Side-chain replacements in a minibinder against the chaperone FliS

A largely helical protein surface that mixes nonpolar side chains with polar and acidic ones poses a double problem. A binder must cover the nonpolar groups without stripping water from charges that it cannot pair. The surface considered here belongs to the flagellar secretion chaperone FliS from a Poribacteria bacterium, and the binder is a helical design of 71 residues.

Target sequence: MQNSTYGKYQKMQVETADKGALLLMLYDGLILALKKMQNVLGAETVDQGTLAEEAFRARGILYELMGALDDKHNKELTSNLYSLYEYFLHQVGETITQSDPTLLDDVIQQLQELREAWATAVQDNRAEKTYGTDKATASTGEPSKRSEKTITA

Starting binder sequence: MTEEEVEREFLIFLKQVEEMGPEALDDPEILEKMREFIKAYKESGGSPRKSMKIKLLAVLVLLKIIIKKLN

Co-folded model of the target and the binder:
């Protein structure tokens, strides 16, 4: 039983880490798993074991995303997002049942759009700090910039 | 209304929601109207794939607004 200290550490790391970065990592892993499913199904001989592994990984990530939804802030958002994740789960199953990788085309595109929405918001906040640092530090007086330095424009 | 007309009106509505910003999240009239558009699209004969695209567009706008509110 290792859910005591280890689980506490993971939960604490999420709460103190950038939630946007964690979310992007989940989206990237999901998209990768789906693309691997397409590649396996596109091969002359379909590796059913690898297909099952990647589908299991994709479903696991989708369940994590669904479990992380918080209804308290906006029920319309979480309801629609939950519906989208349910649709993605269904399409993963249909892709396997029909052996049709094209069923994942729309799923991957929609996930990329969602990922970009999160990335843009996170990047805008970070870019604002960087540009604010650029403007505020037009003097480039910050000494602790690294060797390869973001100042290499 | 046709499927295309509902979609066009919905995109206009979503642009208005985005321009309102975080206040839209607390406006039950806006949220109800969003649900009505999604329902109207299904009733106009919208395909399941296009219906999910419509939901995606709504989610993207709501996420953008919520992220701005949190930041």
């Amino acid at each position: 039983m290792q859910n005591s200290t280890y689980g506490k550490y993971q939960k604490m790391q999420v709460e103190t880490a950038d939630k946007g970065a964690l979310l992007l990592m989940l989206y990237d892993g999901l998209i990768l798993a789906l693309k691997k499913m397409q590649n396996v199904l596109g091969a002359e001989t379909v590796d059913q074991g690898t297909l099952a592994e990647e589908a299991f990984r994709a479903r696991g990530i989708l369940y994590e995303l669904m479990g992380a939804l918080d209804d308290k802030h906006n029920k319309e958002l979480t309801s629609n997002l939950y519906s989208l994740y349910e649709y993605f789960l269904h399409q993963v199953g249909e892709t396997i049942t029909q052996s049709d990788p094209t069923l994942l085309d729309d799923v991957i595109q929609q996930l990329q759009e969602l990922r970009e929405a999160w990335a843009t918001a996170v990047q805008d906040n970070r870019a604002e700090k960087t540009y604010g640092t650029d403007k505020a530090t037009a003097s480039t007086g910050e000494p602790s910039k690294r060797s390869e330095k973001t100042i290499t424009a | 209304m046709t499927e295309e007309e509902v979609e066009r009106e919905f995109l206009i509505f979503l642009k208005q929601v985005e321009e309102m910003g975080p206040e839209a999240l607390d406006d039950p009239e806006i949220l109800e109207k969003m649900r009505e558009f999604i329902k109207a699209y299904k009733e106009s004969g919208g395909s399941p794939r296009k219906s999910m695209k419509i939901k995606l567009l709504a989610v993207l706008v709501l996420l953008k607004i919520i992220i701005k509110k949190l930041n």

Every structure and every effect on binding described here comes from computation, not experiment. Each variant makes a replacement in the binder and is compared with the reference, the best design up to that point. The first reference is the starting design, which cannot be placed reliably on the target.

Against this reference, L56F likely ties on binding. Exchanging leucine for an aromatic ring in the binder's fourth helix leaves the placement uncertain, so there are no contacts to interpret. Leucine stays.

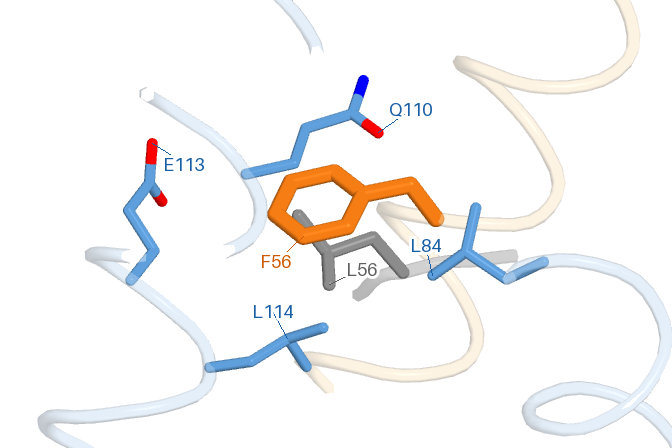
L56F near target L84, Q110, E113 and L114, with the old side chain in gray, the new one in orange and target residues in blue. Here and below, any dashes link polar atoms that lie close in one sampled model; the text goes by what most predictions agree on, which may be fewer bonds.

The binder bearing L25V is predicted to engage the target about as tightly as the reference does. The shorter side chain, in the second helix, again yields no settled binding mode and is not kept.

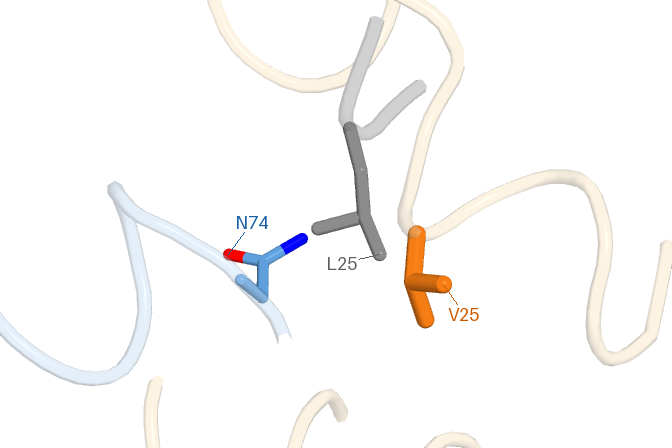
L25V beside target N74.

The next variant carries K55Y, and its predicted affinity worsens. A neutral ring replaces a flexible cation in the fourth helix, but neither design has a dependable orientation from which to read a cause. Lysine is retained.

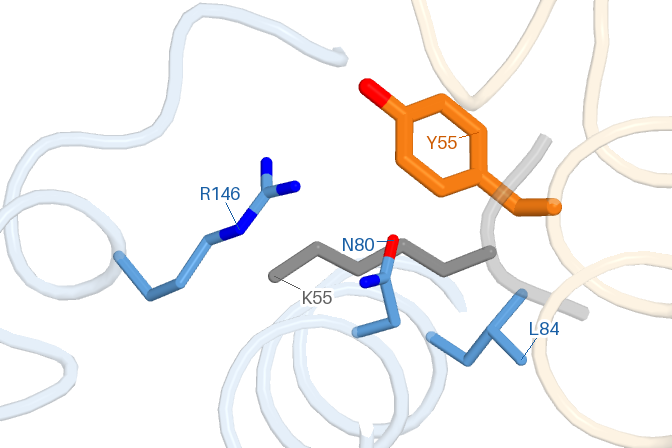
K55Y with target N80, L84 and R146, the old binder being laid onto the new pose.

For the binder carrying L31M, the modelled association is strongly favored over that of the reference. The complex now has a defined geometry, in which the methionine, in the third helix, rests against target E76. Its unbranched, flexible chain may let the helices seat more easily than leucine does. This variant becomes the reference.

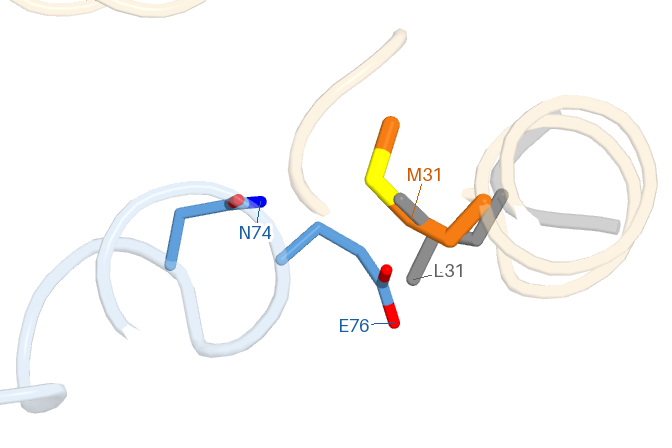
L31M with target N74 and E76.

Relative to the new reference, P48Y is predicted to favor complex formation. Proline at this position in the fourth helix has no persistent partner, whereas tyrosine lies against target Y87 and H90. A broad ring suits these aromatic neighbors and plausibly extends the buried surface. P48Y is carried forward together with L31M.

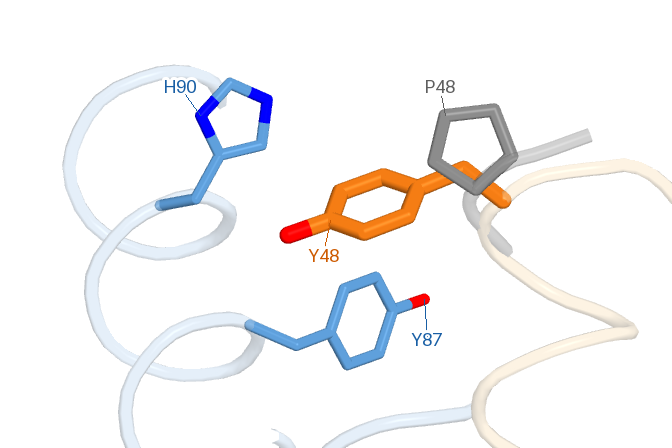
P48Y with target Y87 and H90.

Against this reference, a repeat of K55Y likely loses heavily on binding. The lysine lies along target N80, S83 and L84 and donates a hydrogen bond to S83. Tyrosine keeps those neighbors but lacks the bond. Binder V59 gains target L114, while binder M52 and L60 lose target S83 and E113, respectively. These scattered changes suggest that the rigid ring disturbs the seating of the helix, and the variant is discarded.

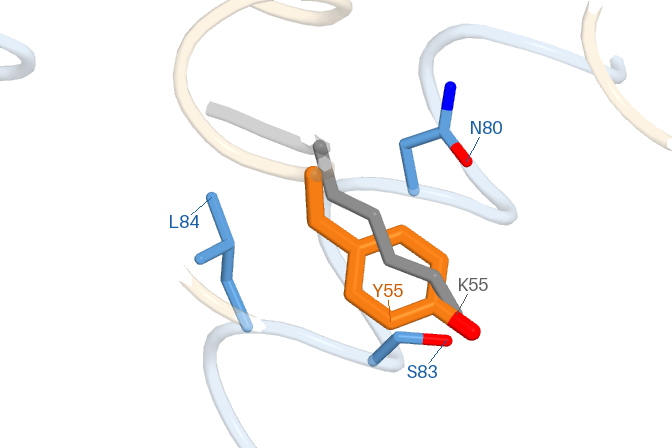
K55Y with target N80, S83 and L84.

The binder bearing L63M is expected to hold the target about as tightly as the reference does. Leucine, in the fourth helix, already meets the hydrophobic side chains of target L77 and W118. Methionine preserves both contacts and also reaches target A117, with no evident benefit, so leucine remains.

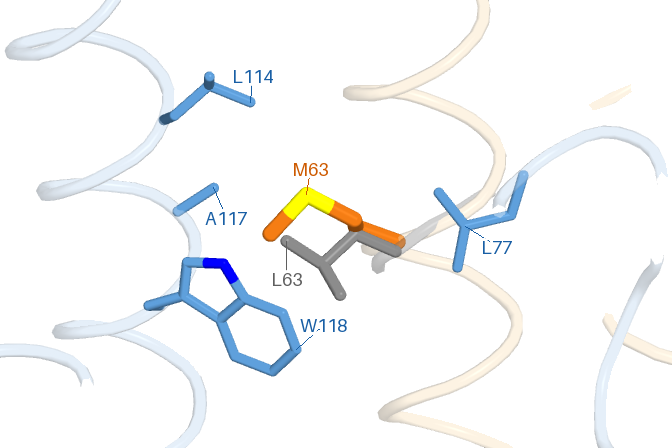
L63M among target L77, L114, A117 and W118.

With K55R, computed affinity is essentially maintained. Arginine covers target N80, S83 and L84 as lysine does, but its hydrogen bond goes to N80 instead of S83. A long, flexible cation therefore seems to suit this partly polar patch, whichever partner accepts the bond. The reference is unchanged.

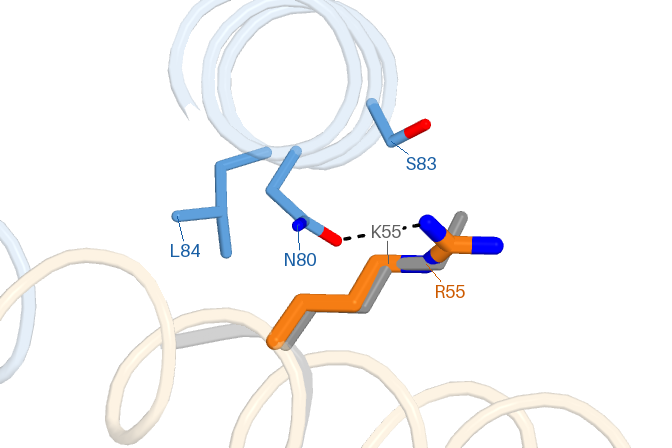
K55R with target N80, S83 and L84.

For the binder carrying L56K, the predicted association is disfavored relative to the reference. Leucine sits against target L84, Q110 and L114. Lysine gives up L114 and forms a salt bridge with target E113. In addition, binder K53 pairs with target D106, and binder V59 reaches target L114. The new ion pairs probably fail to repay the cost of bringing a charge into a partly nonpolar site, and leucine is kept.

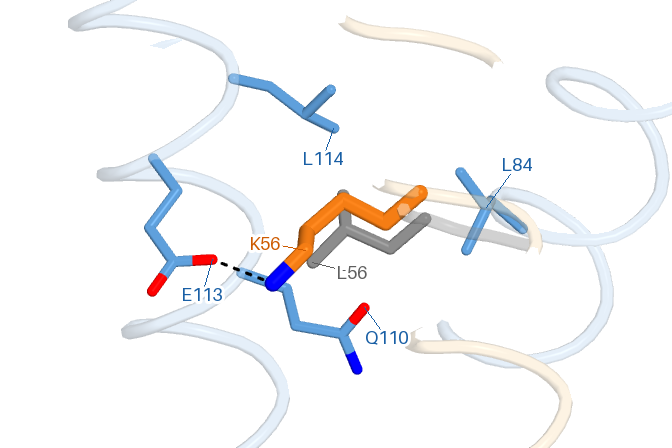
L56K among target L84, Q110, E113 and L114.

Relative to the reference, I66M seems to leave modelled complex formation unaffected. Isoleucine, late in the fourth helix, touches target H73. Methionine extends to target N74 and L77 as well, and binder R49 gains a hydrogen bond to target Y87. The added contacts bring no clear advantage, and the replacement is not adopted.

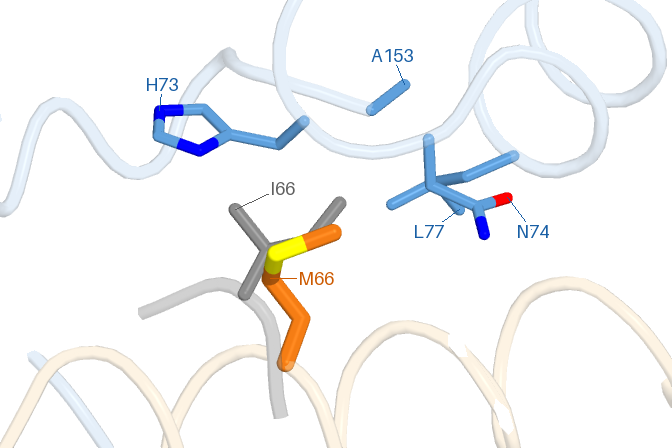
I66M with target H73, N74, L77 and A153.

Against the reference, Y48Q likely loses on binding. Glutamine still meets target Y87 but no longer H90, and binder M52 and K55 lose their packing against target S83 and N80, respectively. Taken with the proline result, this suggests that the ring is valuable for spanning both aromatic residues. Tyrosine stays.

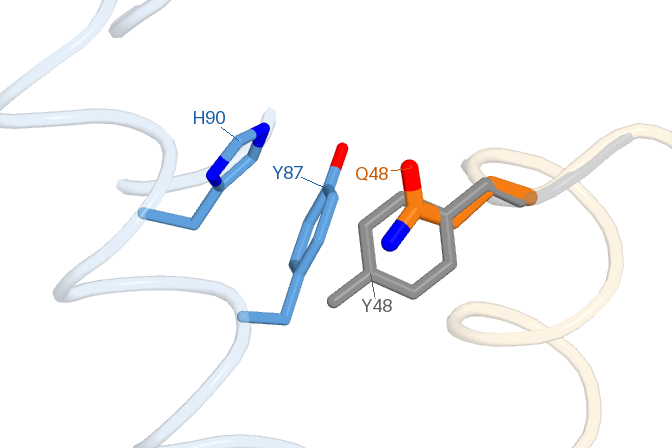
Y48Q with target Y87 and H90.

The binder bearing R35I is predicted to engage the target less tightly than the reference does. Arginine reaches from the third helix to form a salt bridge with target E76, whereas isoleucine touches the glutamate without answering its charge. The missing ion pair is a plausible cause, although binder K55 also parts from target L84. Arginine is retained.

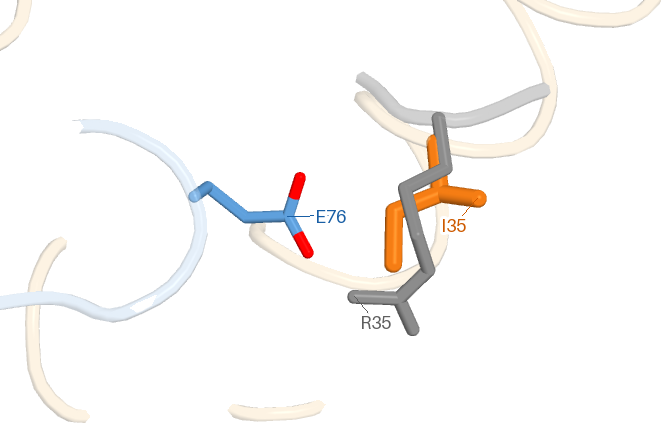
R35I beside target E76.

With N71F, computed affinity declines. The asparagine, in the loop at the binder's C terminus, only grazes target E128. Phenylalanine makes fuller contact with it, while binder K55 loses target L84. A nonpolar ring is presumably a poor partner for an acidic side chain, and the variant is set aside.

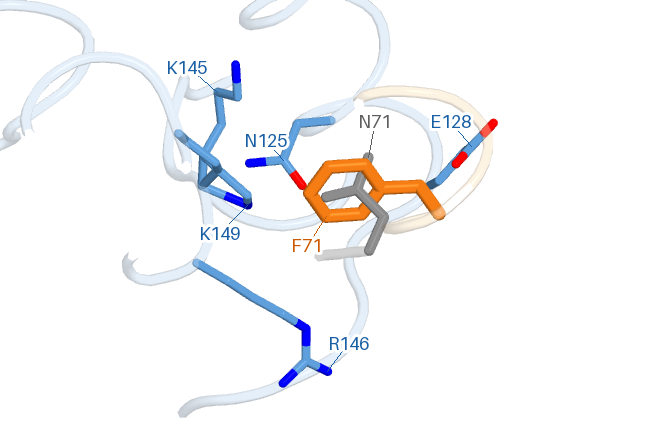
N71F with target N125, E128, K145, R146 and K149.

For the binder carrying the reversion M31L, the modelled association is strongly disfavored relative to the reference. Leucine touches target E76 as methionine does, and the only contact lost is between binder L25 and target N74. The contacts do not account for so large an effect, but it agrees with the earlier gain from methionine, which is kept.

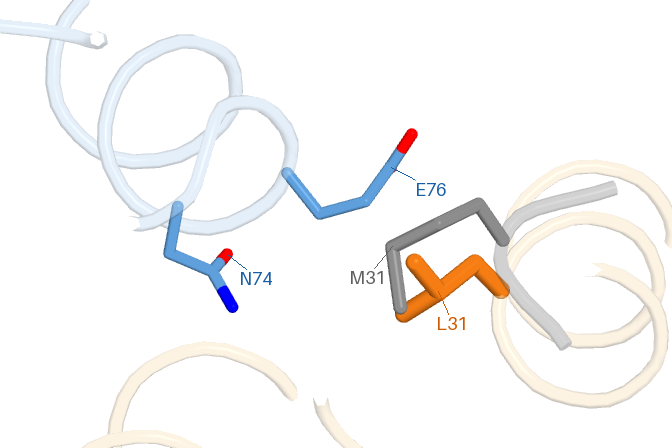
M31L with target N74 and E76.

Relative to the reference, L56M is predicted to leave complex formation much the same. Methionine retains target L84, Q110 and L114 and adds E113, while binder K55 loses target L84. The contrast with lysine supports a preference for nonpolar character at position 56. Leucine remains in place.

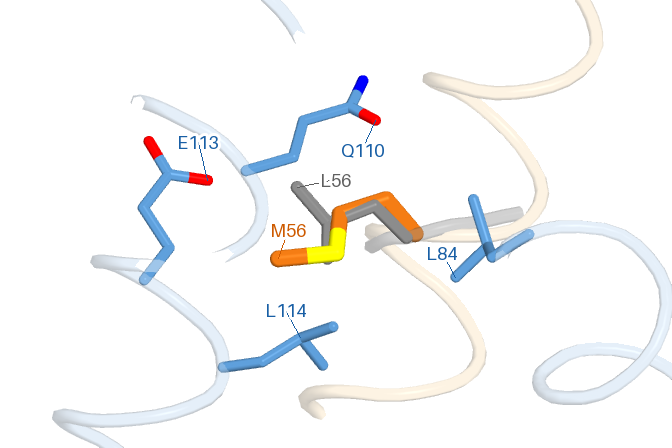
L56M among target L84, Q110, E113 and L114.

Against the reference, M52A likely wins on binding. Methionine, in the fourth helix, contacts target S83, L84 and Y87. Alanine keeps only Y87, and the hydrogen bond from binder K55 to target S83 disappears as well. These losses do not explain the gain, though a small, helix-favoring residue may relieve crowding. The replacement is adopted.

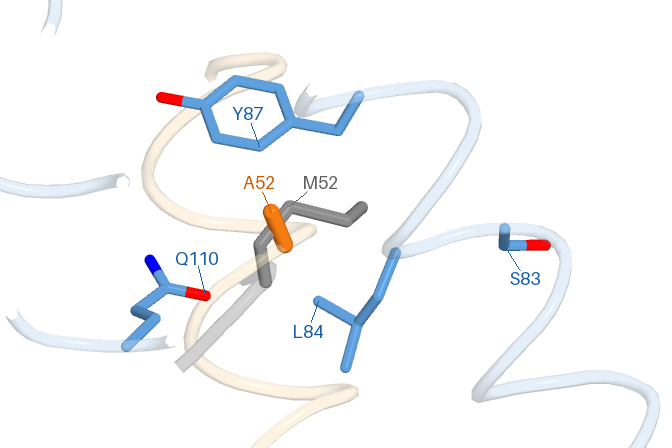
M52A with target S83, L84, Y87 and Q110.

The best design overall combines L31M, P48Y and M52A. It is predicted to bind far better than the starting design, through a confidently modelled interface.

Final binder sequence: MTEEEVEREFLIFLKQVEEMGPEALDDPEIMEKMREFIKAYKESGGSYRKSAKIKLLAVLVLLKIIIKKLN

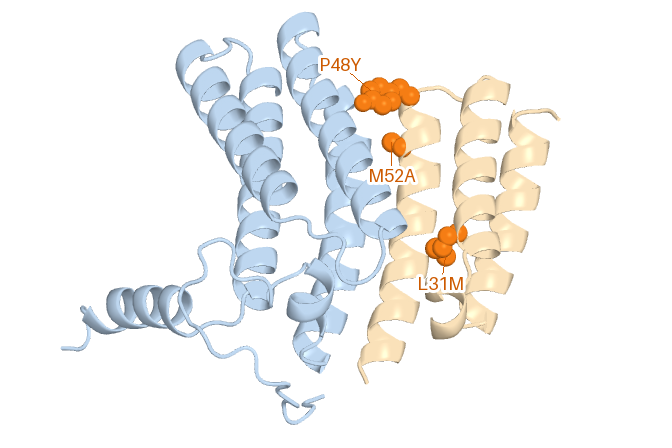
The final complex, with the target in pale blue, the binder in pale orange and the side chains that differ from the start as orange spheres.

The predictions favor a binder that lays one largely nonpolar helical face across FliS. Binder L56, V59, L60, L62, L63, I66 and I67 together cover target L77, L81, L84, L114, W118 and A121. Aliphatic side chains suit this face, and methionine is tolerated without benefit at binder positions 56, 63 and 66. Earlier in the same helix, the predictions favor tyrosine at 48 against target Y87 and H90, a small residue at 52, and lysine or arginine at 55, whose hydrogen bond to target S83 appears dispensable. From the third helix, they favor two binder residues beside target E76: methionine at 31, the source of the largest gain, and a salt-bridging arginine at 35.

In the binder, the predictions disfavor leucine at 31, loss of the charge at 35 or the ring at 48, tyrosine at 55, lysine at 56 and phenylalanine at 71. Extra contacts alone are a poor guide to predicted binding at this site, where matching the size and polarity of each side chain to its surroundings appears to matter more.